Changing a nanobody against L-fucose mutarotase

The target is L-fucose mutarotase from jawed vertebrates: MVVLKGIPALLSPELLYALARMGHGDTIVLADMNFPTSSICKCGPEEIRADGLGIPQLLEAVLKLLPLDTYVESPSPLEKIERFEFYQQAKKAFAIVATGETALYGNLILKKGVLAPEALF

The starting nanobody, numbered sequentially like the target, is: EVQLVESGGGLVRAGGSLRLSCAASLRILRYVDHVVGWFRQDPGKEREFVAAINWKDGSTSYPDSVKGRFTISKDNARNAVYLQMNNLKPEDTAVYYCAVRLLIFRGEDEYDYWGQGTQVTVSS

Computed backbone of the complex, before any changes:
């Protein structure tokens, strides 16, 4: 738990560090409990634990800090082939956040955008 | 703290009109496809679906009980949704709730966020 002004307390130091290190165009995945996070993270992405957190709450907190300049699409397919392509995209992420989400949610990929100059202050 | 805020409820005579508003302060809604819905509930009864609008394509859905009388609409600039209720009947008396369903999840058609509700009372 992080206790800082303007920072949602549920954002861990590890997650904050990852968000700050991401460059424009880097991605981060928010994954439910059934997602093969540890296996995929062996291919490159940093594994970040957020056990016990739900995805909707975590996402709202992340969006307070992480700029996005593109509309977020859910790559969670209804078919097995689309699921394979999502795993391929997840392997390219900067980090994957393993959450405690138990419901069948589509896993999310967030792509870091650019802060507008007026928002930097 | 409050993510969805309903307003516009009140007391109206049968045959009258009210316009409910739902203001959302959720950042996620700028980036994710979603559906905004209105529900209503009398004490001790099951919650009833009233209207829904898909934010991306603007498509709407209504049950037969309100079709033709109620209209859901959205305002992209204000990130707000409205429920125009015309020709109100005493049977429309209920607490009305705004709710949001995120379309990025594979789960059931469950709504992810709920407002606190606003009372609508239609007198004879």
């Amino acid at each position: 738990m992080v206790v800082l002004k303007g920072i949602p307390a549920l954002l861990s130091p590890e997650l904050l560090y990852a968000l700050a290190r991401m460059g424009h165009g880097d991605t981060i995945v928010l994954a439910d409990m059934n997602f093969p996070t540890s296996s995929i993270c062996k291919c490159g992405p940093e594994e970040i634990r957020a056990d016990g957190l739900g995805i909707p709450q975590l996402l709202e907190a992340v969006l307070k800090l992480l700029p996005l300049d593109t509309y977020v699409e859910s790559p969670s397919p209804l078919e097995k082939i689309e699921r394979f392509e999502f795993y391929q995209q997840a392997k390219k992420a900067f980090a994957i956040v393993a959450t405690g989400e138990t419901a069948l949610y589509g896993n999310l990929i967030l792509k870091k955008g650019v802060l507008a100059p007026e928002a930097l202050f | 703290e409050v993510q969805l805020v309903e307003s516009g409820g009140g007391l109206v005579r049968a045959g009258g009109s009210l316009r409910l508003s739902c203001a959302a302060s959720l950042r996620i809604l700028r980036y994710v496809d979603h559906v905004v819905g209105w529900f209503r509930q009398d004490p001790g009864k099951e919650r009833e679906f009233v209207a829904a609008i898909n934010w991306k394509d603007g498509s709407t859905s209504y049950p037969d009980s309100v079709k033709g009388r109620f209209t859901i609409s959205k305002d992209n600039a204000r990130n707000a949704v409205y429920l125009q209720m015309n020709n109100l009947k005493p049977e429309d008396t209920a607490v009305y709730y705004c709710a949001v369903r995120l379309l990025i999840f594979r789960g059931e058609d469950e709504y992810d966020y709920w407002g606190q509700g606003t009372q609508v009372t239609v007198s004879s």

Nothing here is measured in a lab; the structures and the effect of each change are all computed predictions.

Does R27->L, in the binder's CDR1 loop, damage the interface?

Prediction: No, it likely benefits binding. The starting design has no reliable placement on the target. With leucine, the binder settles against a target helix, where L27 touches E60, L63 and K64 and makes a backbone hydrogen bond to E60. Leucine probably suits the greasy surface of L63 and the stem of K64 better than a charged arginine does. This design becomes the parent sequence, the one on which further changes are made.

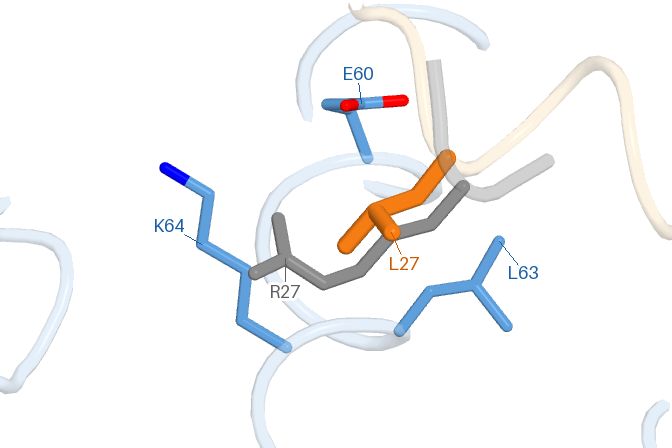
R27->L beside target E60, L63 and K64, with the old side chain in gray, the new one in orange and target residues in blue. Throughout, dashed lines are the polar contacts of just the one model drawn; the text goes by what most predictions agree on, which may be fewer bonds.

Does L27->D harm binding to the target?

Prediction: It does; binding suffers badly. Leucine's contacts with target E60, L63 and K64 give way to a complex that cannot be placed reliably. Aspartate offers little nonpolar surface and may be repelled by E60. With both charges faring poorly here, the site appears to prefer a hydrophobic residue. L27 stays.

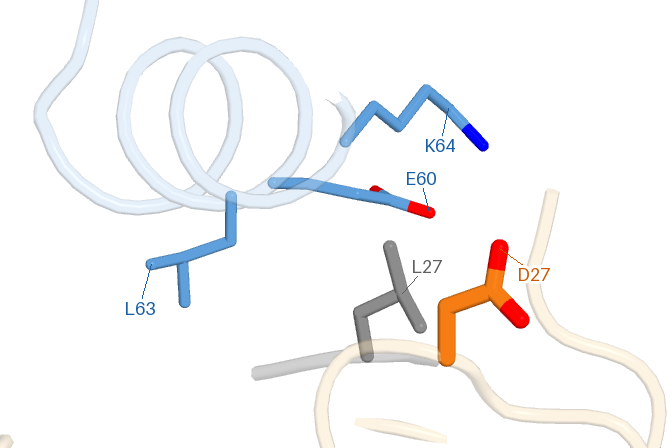
L27->D with target E60, L63 and K64.

After Y113->F in CDR3, does binding go down?

Prediction: No, it goes up instead. Tyrosine only grazes target P56, whereas phenylalanine rests against both P56 and Q57. Its binder neighbor D112 also gains contact with P56 and a backbone hydrogen bond to Q57. Dropping the hydroxyl seems to let this stretch sit closer, outweighing the loss of binder Y31's backbone bond to target V72 and binder D33's contact with target Y71. F113 joins the parent sequence.

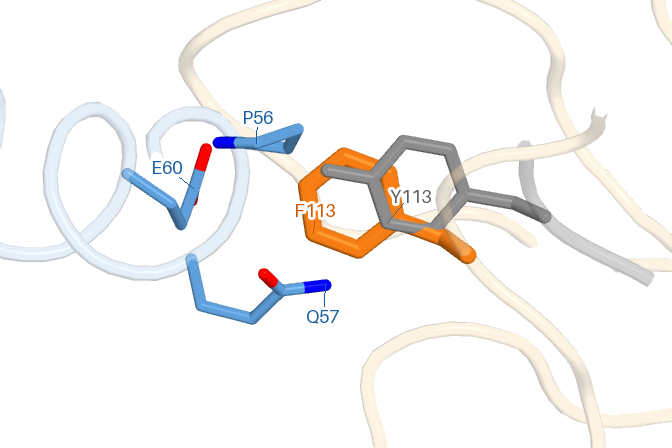
Y113->F with target P56, Q57 and E60.

Tighter or looser binding after R106->M in CDR3?

Prediction: Neither, really. The arginine has no lasting contact in this parent sequence. Methionine leans on target Y105 and forms a backbone-to-backbone hydrogen bond with target L104. Binder F105 also picks up target E101 and A103, and Y31 regains its bond to V72. The contacts do not explain why these gains bring no benefit. R106 stays.

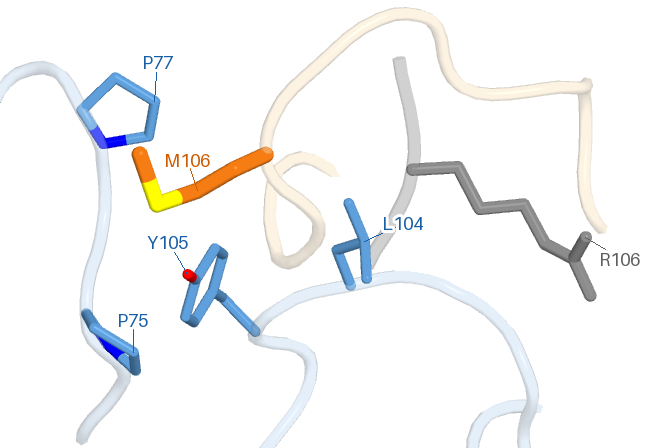
R106->M near target L104 and Y105, with the old binder overlaid on the new pose.

Is the CDR3 variant F105->L an improvement?

Prediction: No; binding is neither better nor worse. Phenylalanine lies against target I55, P56 and G106, and leucine keeps the last two. A smaller hydrophobic side chain apparently covers enough of this patch, but the parent sequence keeps F105.

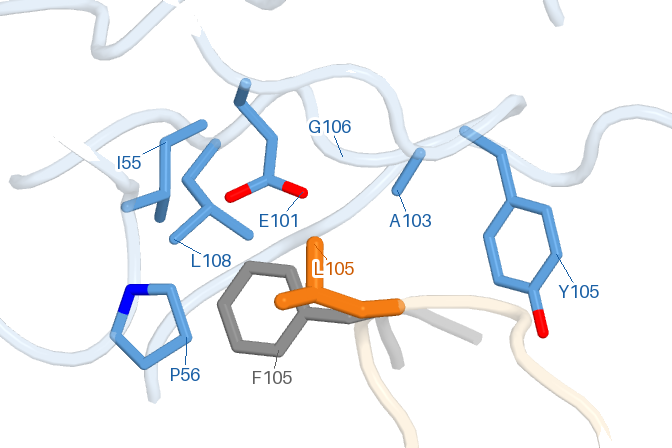
F105->L among target residues including I55, P56 and G106.

Would F105->I damage the interface?

Prediction: No, binding likely holds. Isoleucine retains target I55 and P56 and trades G106 for L108. At this stage the patch seems to accept several sizeable nonpolar shapes, aromatic or not. The change is not carried forward.

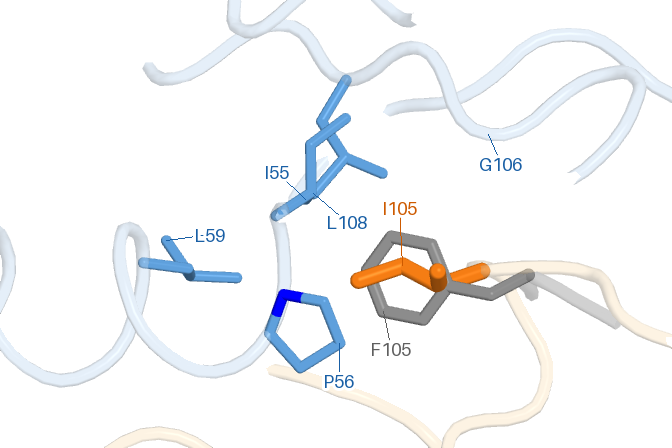
F105->I with target I55, P56, G106 and L108.

Does Y31->F in CDR1 hurt binding?

Prediction: It doesn't; binding is stable. Either ring nestles against target L63 and L68, which suggests that the ring does the work and the hydroxyl adds little. Y31 remains.

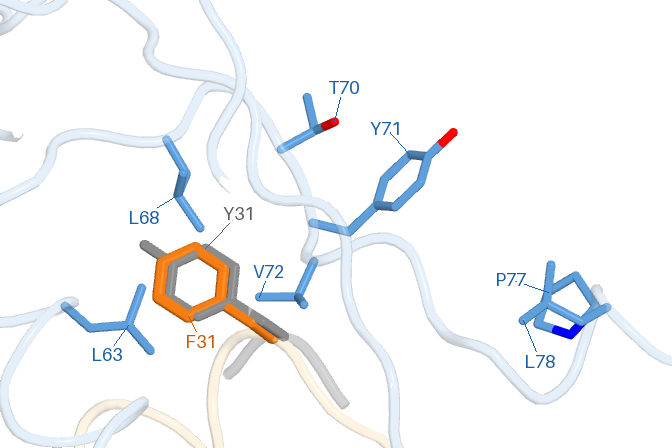
Y31->F near target L63, L68 and Y71.

With L26->I in CDR1 and F113->P in CDR3, does binding drop?

Prediction: Yes, it drops sharply. In the parent sequence, L26 touches target E60 while F113 covers P56 and Q57; the variant has no dependable pose. Proline removes the aromatic ring and constrains the backbone, making it a plausible culprit, but isoleucine's branching could also disturb CDR1. Their effects cannot be separated, and neither is kept.

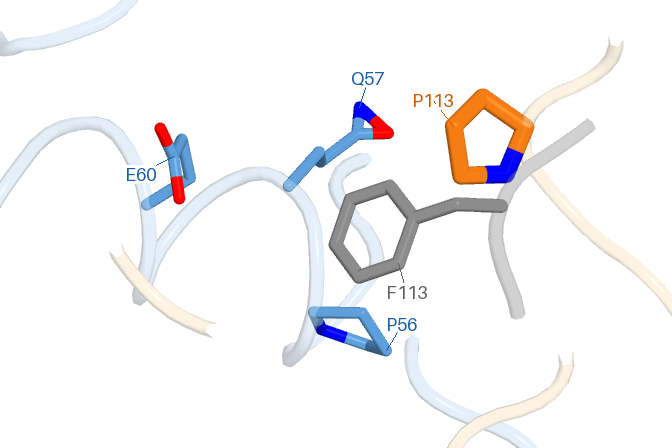
F113->P with target P56, Q57 and E60.

Tighter or looser after I104->R in CDR3?

Prediction: Tighter. Isoleucine touches target L108, while arginine lies along target E73 and forms a salt bridge with it. A long, positive side chain is a natural partner for that acid, which probably explains the gain. Elsewhere, binder I28 moves from target L63 to P56, Y31 gains target Y71, and F105 gains target E101. R104 enters the parent sequence.

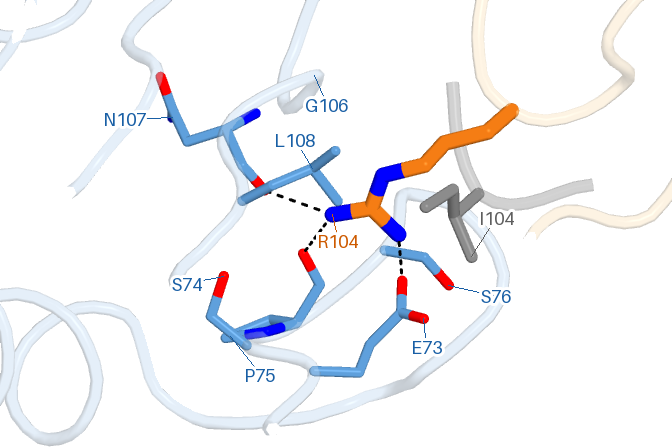
I104->R near target E73, S74 and L108.

Does R104->I together with D112->Y improve binding?

Prediction: No, this is a regression. Position 104 gives up the salt bridge with target E73 and returns to L108. Tyrosine at 112 still touches target P56 but lacks aspartate's backbone hydrogen bond to Q57. Other losses include F113's contact with Q57 and a salt bridge that binder R106 makes with target E101 in the current parent sequence. Undoing the previous gain could account for the decline, so tyrosine's own effect is unclear. Both changes are dropped.

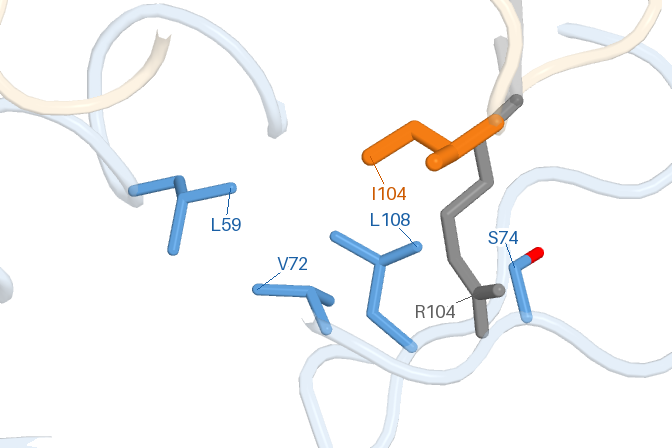
R104->I near target V72, S74 and L108, with the old binder overlaid on the new pose.

Does R104->S damage the interface?

Prediction: Yes, binding likely suffers. Serine can hydrogen bond to target E73, but it loses arginine's salt bridge and packing against that residue. Polarity alone seems a poor substitute for reach and positive charge. R104 stays.

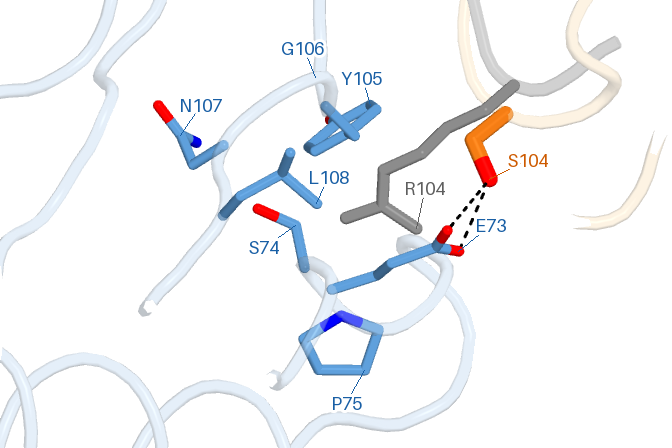
R104->S near target E73, S74 and L108.

Is R106->Y harmful to binding?

Prediction: It is; binding suffers greatly. The salt bridge with target E101 is exchanged for a contact with target P77, and binder F105 loses E101 too. Methionine was tolerated here when arginine had no steady partner, so the cost probably reflects the charge pair that has since formed, though tyrosine's bulk may contribute. R106 is retained.

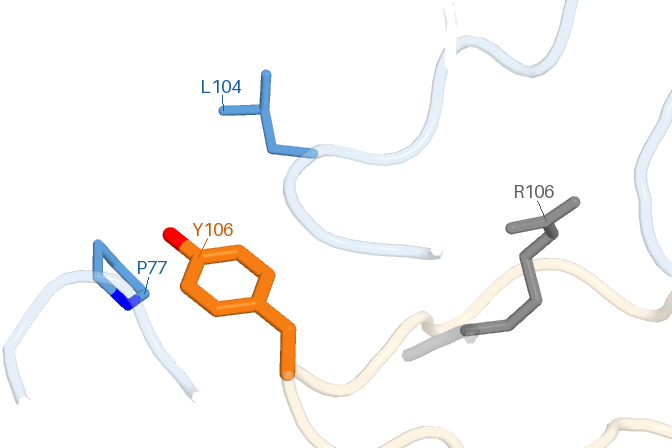
R106->Y near target P77 and L104, with the old binder overlaid on the new pose.

After F105->V and D112->E, does binding go down?

Prediction: Yes, a long way down. Phenylalanine by now touches target I55, P56, E101, A103, G106 and L108, whereas valine holds no lasting contact. Glutamate preserves aspartate's contacts with target P56 and Q57. The binder shifts: R104 leaves target E73 for E101 and P56, and R106 loses its salt bridge and touches target L104. Valine may be too small to anchor the loop, although neither change is tested alone. The parent sequence stands.

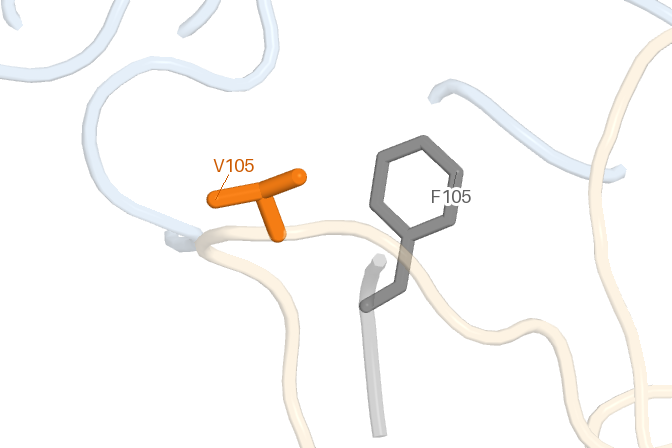
F105->V, with the old binder overlaid on the new pose and no target residue near enough to draw.

Tighter or looser after V32->L in CDR1?

Prediction: Tighter. Valine has no consistent contact with the target, while the longer leucine just reaches target L59, Y71 and E73. It may fill a small gap, though such light contacts explain the gain only in part. L32 is carried forward.

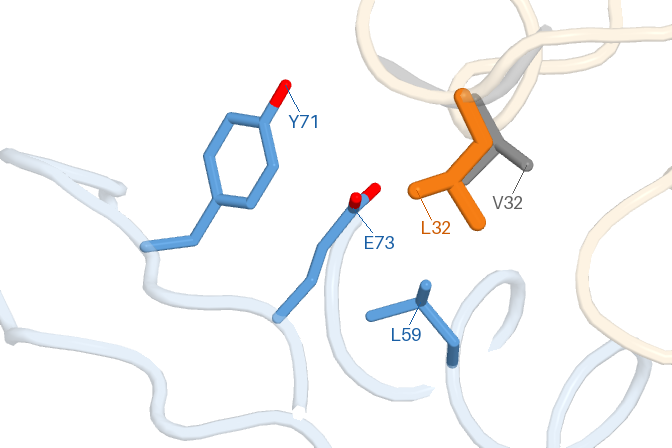
V32->L with target L59, Y71 and E73.

Is F105->Y an improvement?

Prediction: No, a regression. Tyrosine keeps target P56 and E101 but loses I55, A103 and G106. Binder R104 loses its hold on target E73, and Y31 its backbone hydrogen bond to target Y71, while F113 gains target E60. In this parent sequence the extra hydroxyl seems to unsettle the ring and its neighbors, so F105 stays.

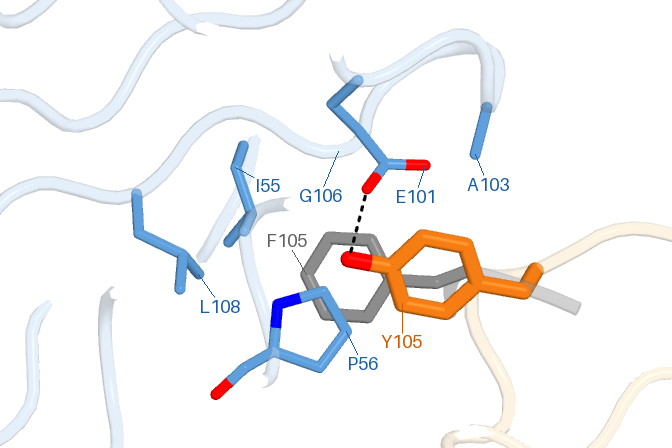
F105->Y among target I55, P56, E101, A103 and G106.

Does F105->Y combined with W55->T in CDR2 damage the interface?

Prediction: No, it likely benefits binding. This time tyrosine preserves phenylalanine's contacts with target I55, P56, E101, A103 and G106, and adds a hydrogen bond to the backbone of G106. Neither tryptophan nor threonine at binder position 55 has steady contact with the target. Since tyrosine alone was unfavorable, W55->T makes the difference in its presence, perhaps by altering how the loops sit; the contacts do not show how. Threonine is untested on its own, and both changes pass into the parent sequence.

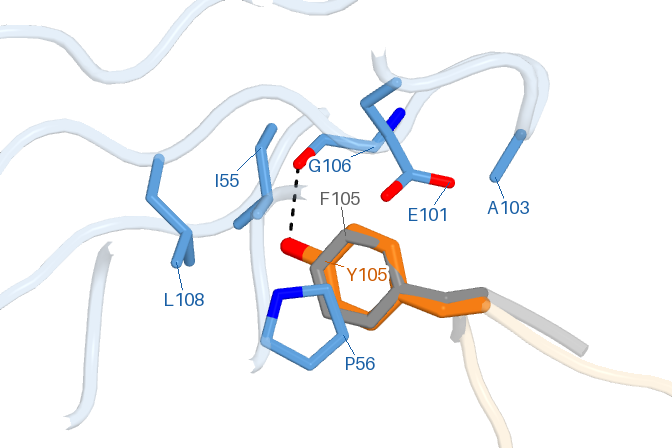
F105->Y in the T55 variant, with target I55, P56, E101, A103 and G106.

Does L32->M with F113->H hurt binding?

Prediction: It does; binding suffers. Methionine touches target L59, as leucine now does. Histidine only brushes target P56 and Q57, where phenylalanine sits firmly against those two and E60, and binder D112 loses its backbone hydrogen bond to Q57. The contacts point toward the smaller, more polar histidine, but the pairing leaves that uncertain. Neither change is adopted.

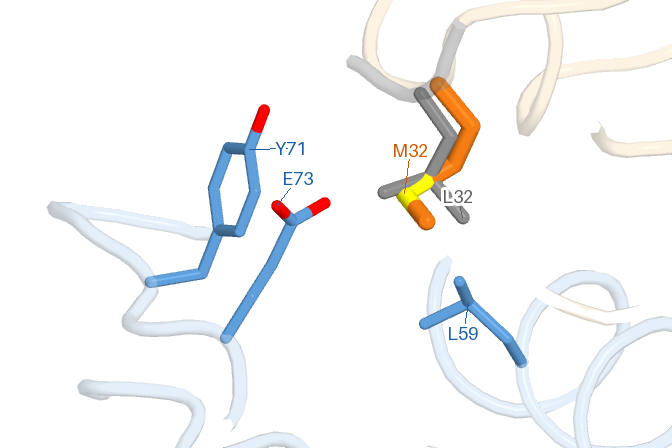
L32->M with target L59, Y71 and E73.

The best design overall carries R27->L, V32->L, W55->T, I104->R, F105->Y and Y113->F. It has a confidently modelled interface and is predicted to bind far better than the start.

Its sequence is: EVQLVESGGGLVRAGGSLRLSCAASLLILRYLDHVVGWFRQDPGKEREFVAAINTKDGSTSYPDSVKGRFTISKDNARNAVYLQMNNLKPEDTAVYYCAVRLLRYRGEDEYDFWGQGTQVTVSS

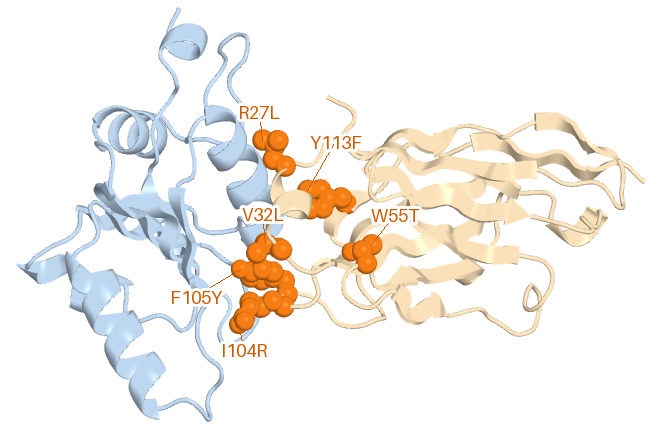
The final complex, with the target in pale blue, the binder in pale orange and the side chains that differ from the start as orange spheres.

The predictions favor a binder that covers the target's helical stretch from I55 to K64 with hydrophobic side chains. In CDR1, that means leucine at 27 against target L63 and K64, an aromatic ring at 31 against L63 and L68, and leucine at 32 reaching L59. The backbones of binder L27 and I28 hydrogen bond to target E60, and framework residue E1 pairs with target K64.

In CDR3, they favor phenylalanine at 113 over target P56 and Q57, supported by the backbone bond from D112 to Q57. Position 105 calls for a sizeable, mostly nonpolar side chain on the patch around target I55, P56 and G106, with tyrosine preferred only alongside binder T55. Flanking it, arginines at 104 and 106 pair with the target acids E73 and E101.

The predictions argue against a charge at binder position 27 and against giving up either arginine once its salt bridge has formed. Valine at 105 and proline or histidine at 113 also look best avoided, though each was tried only alongside another change.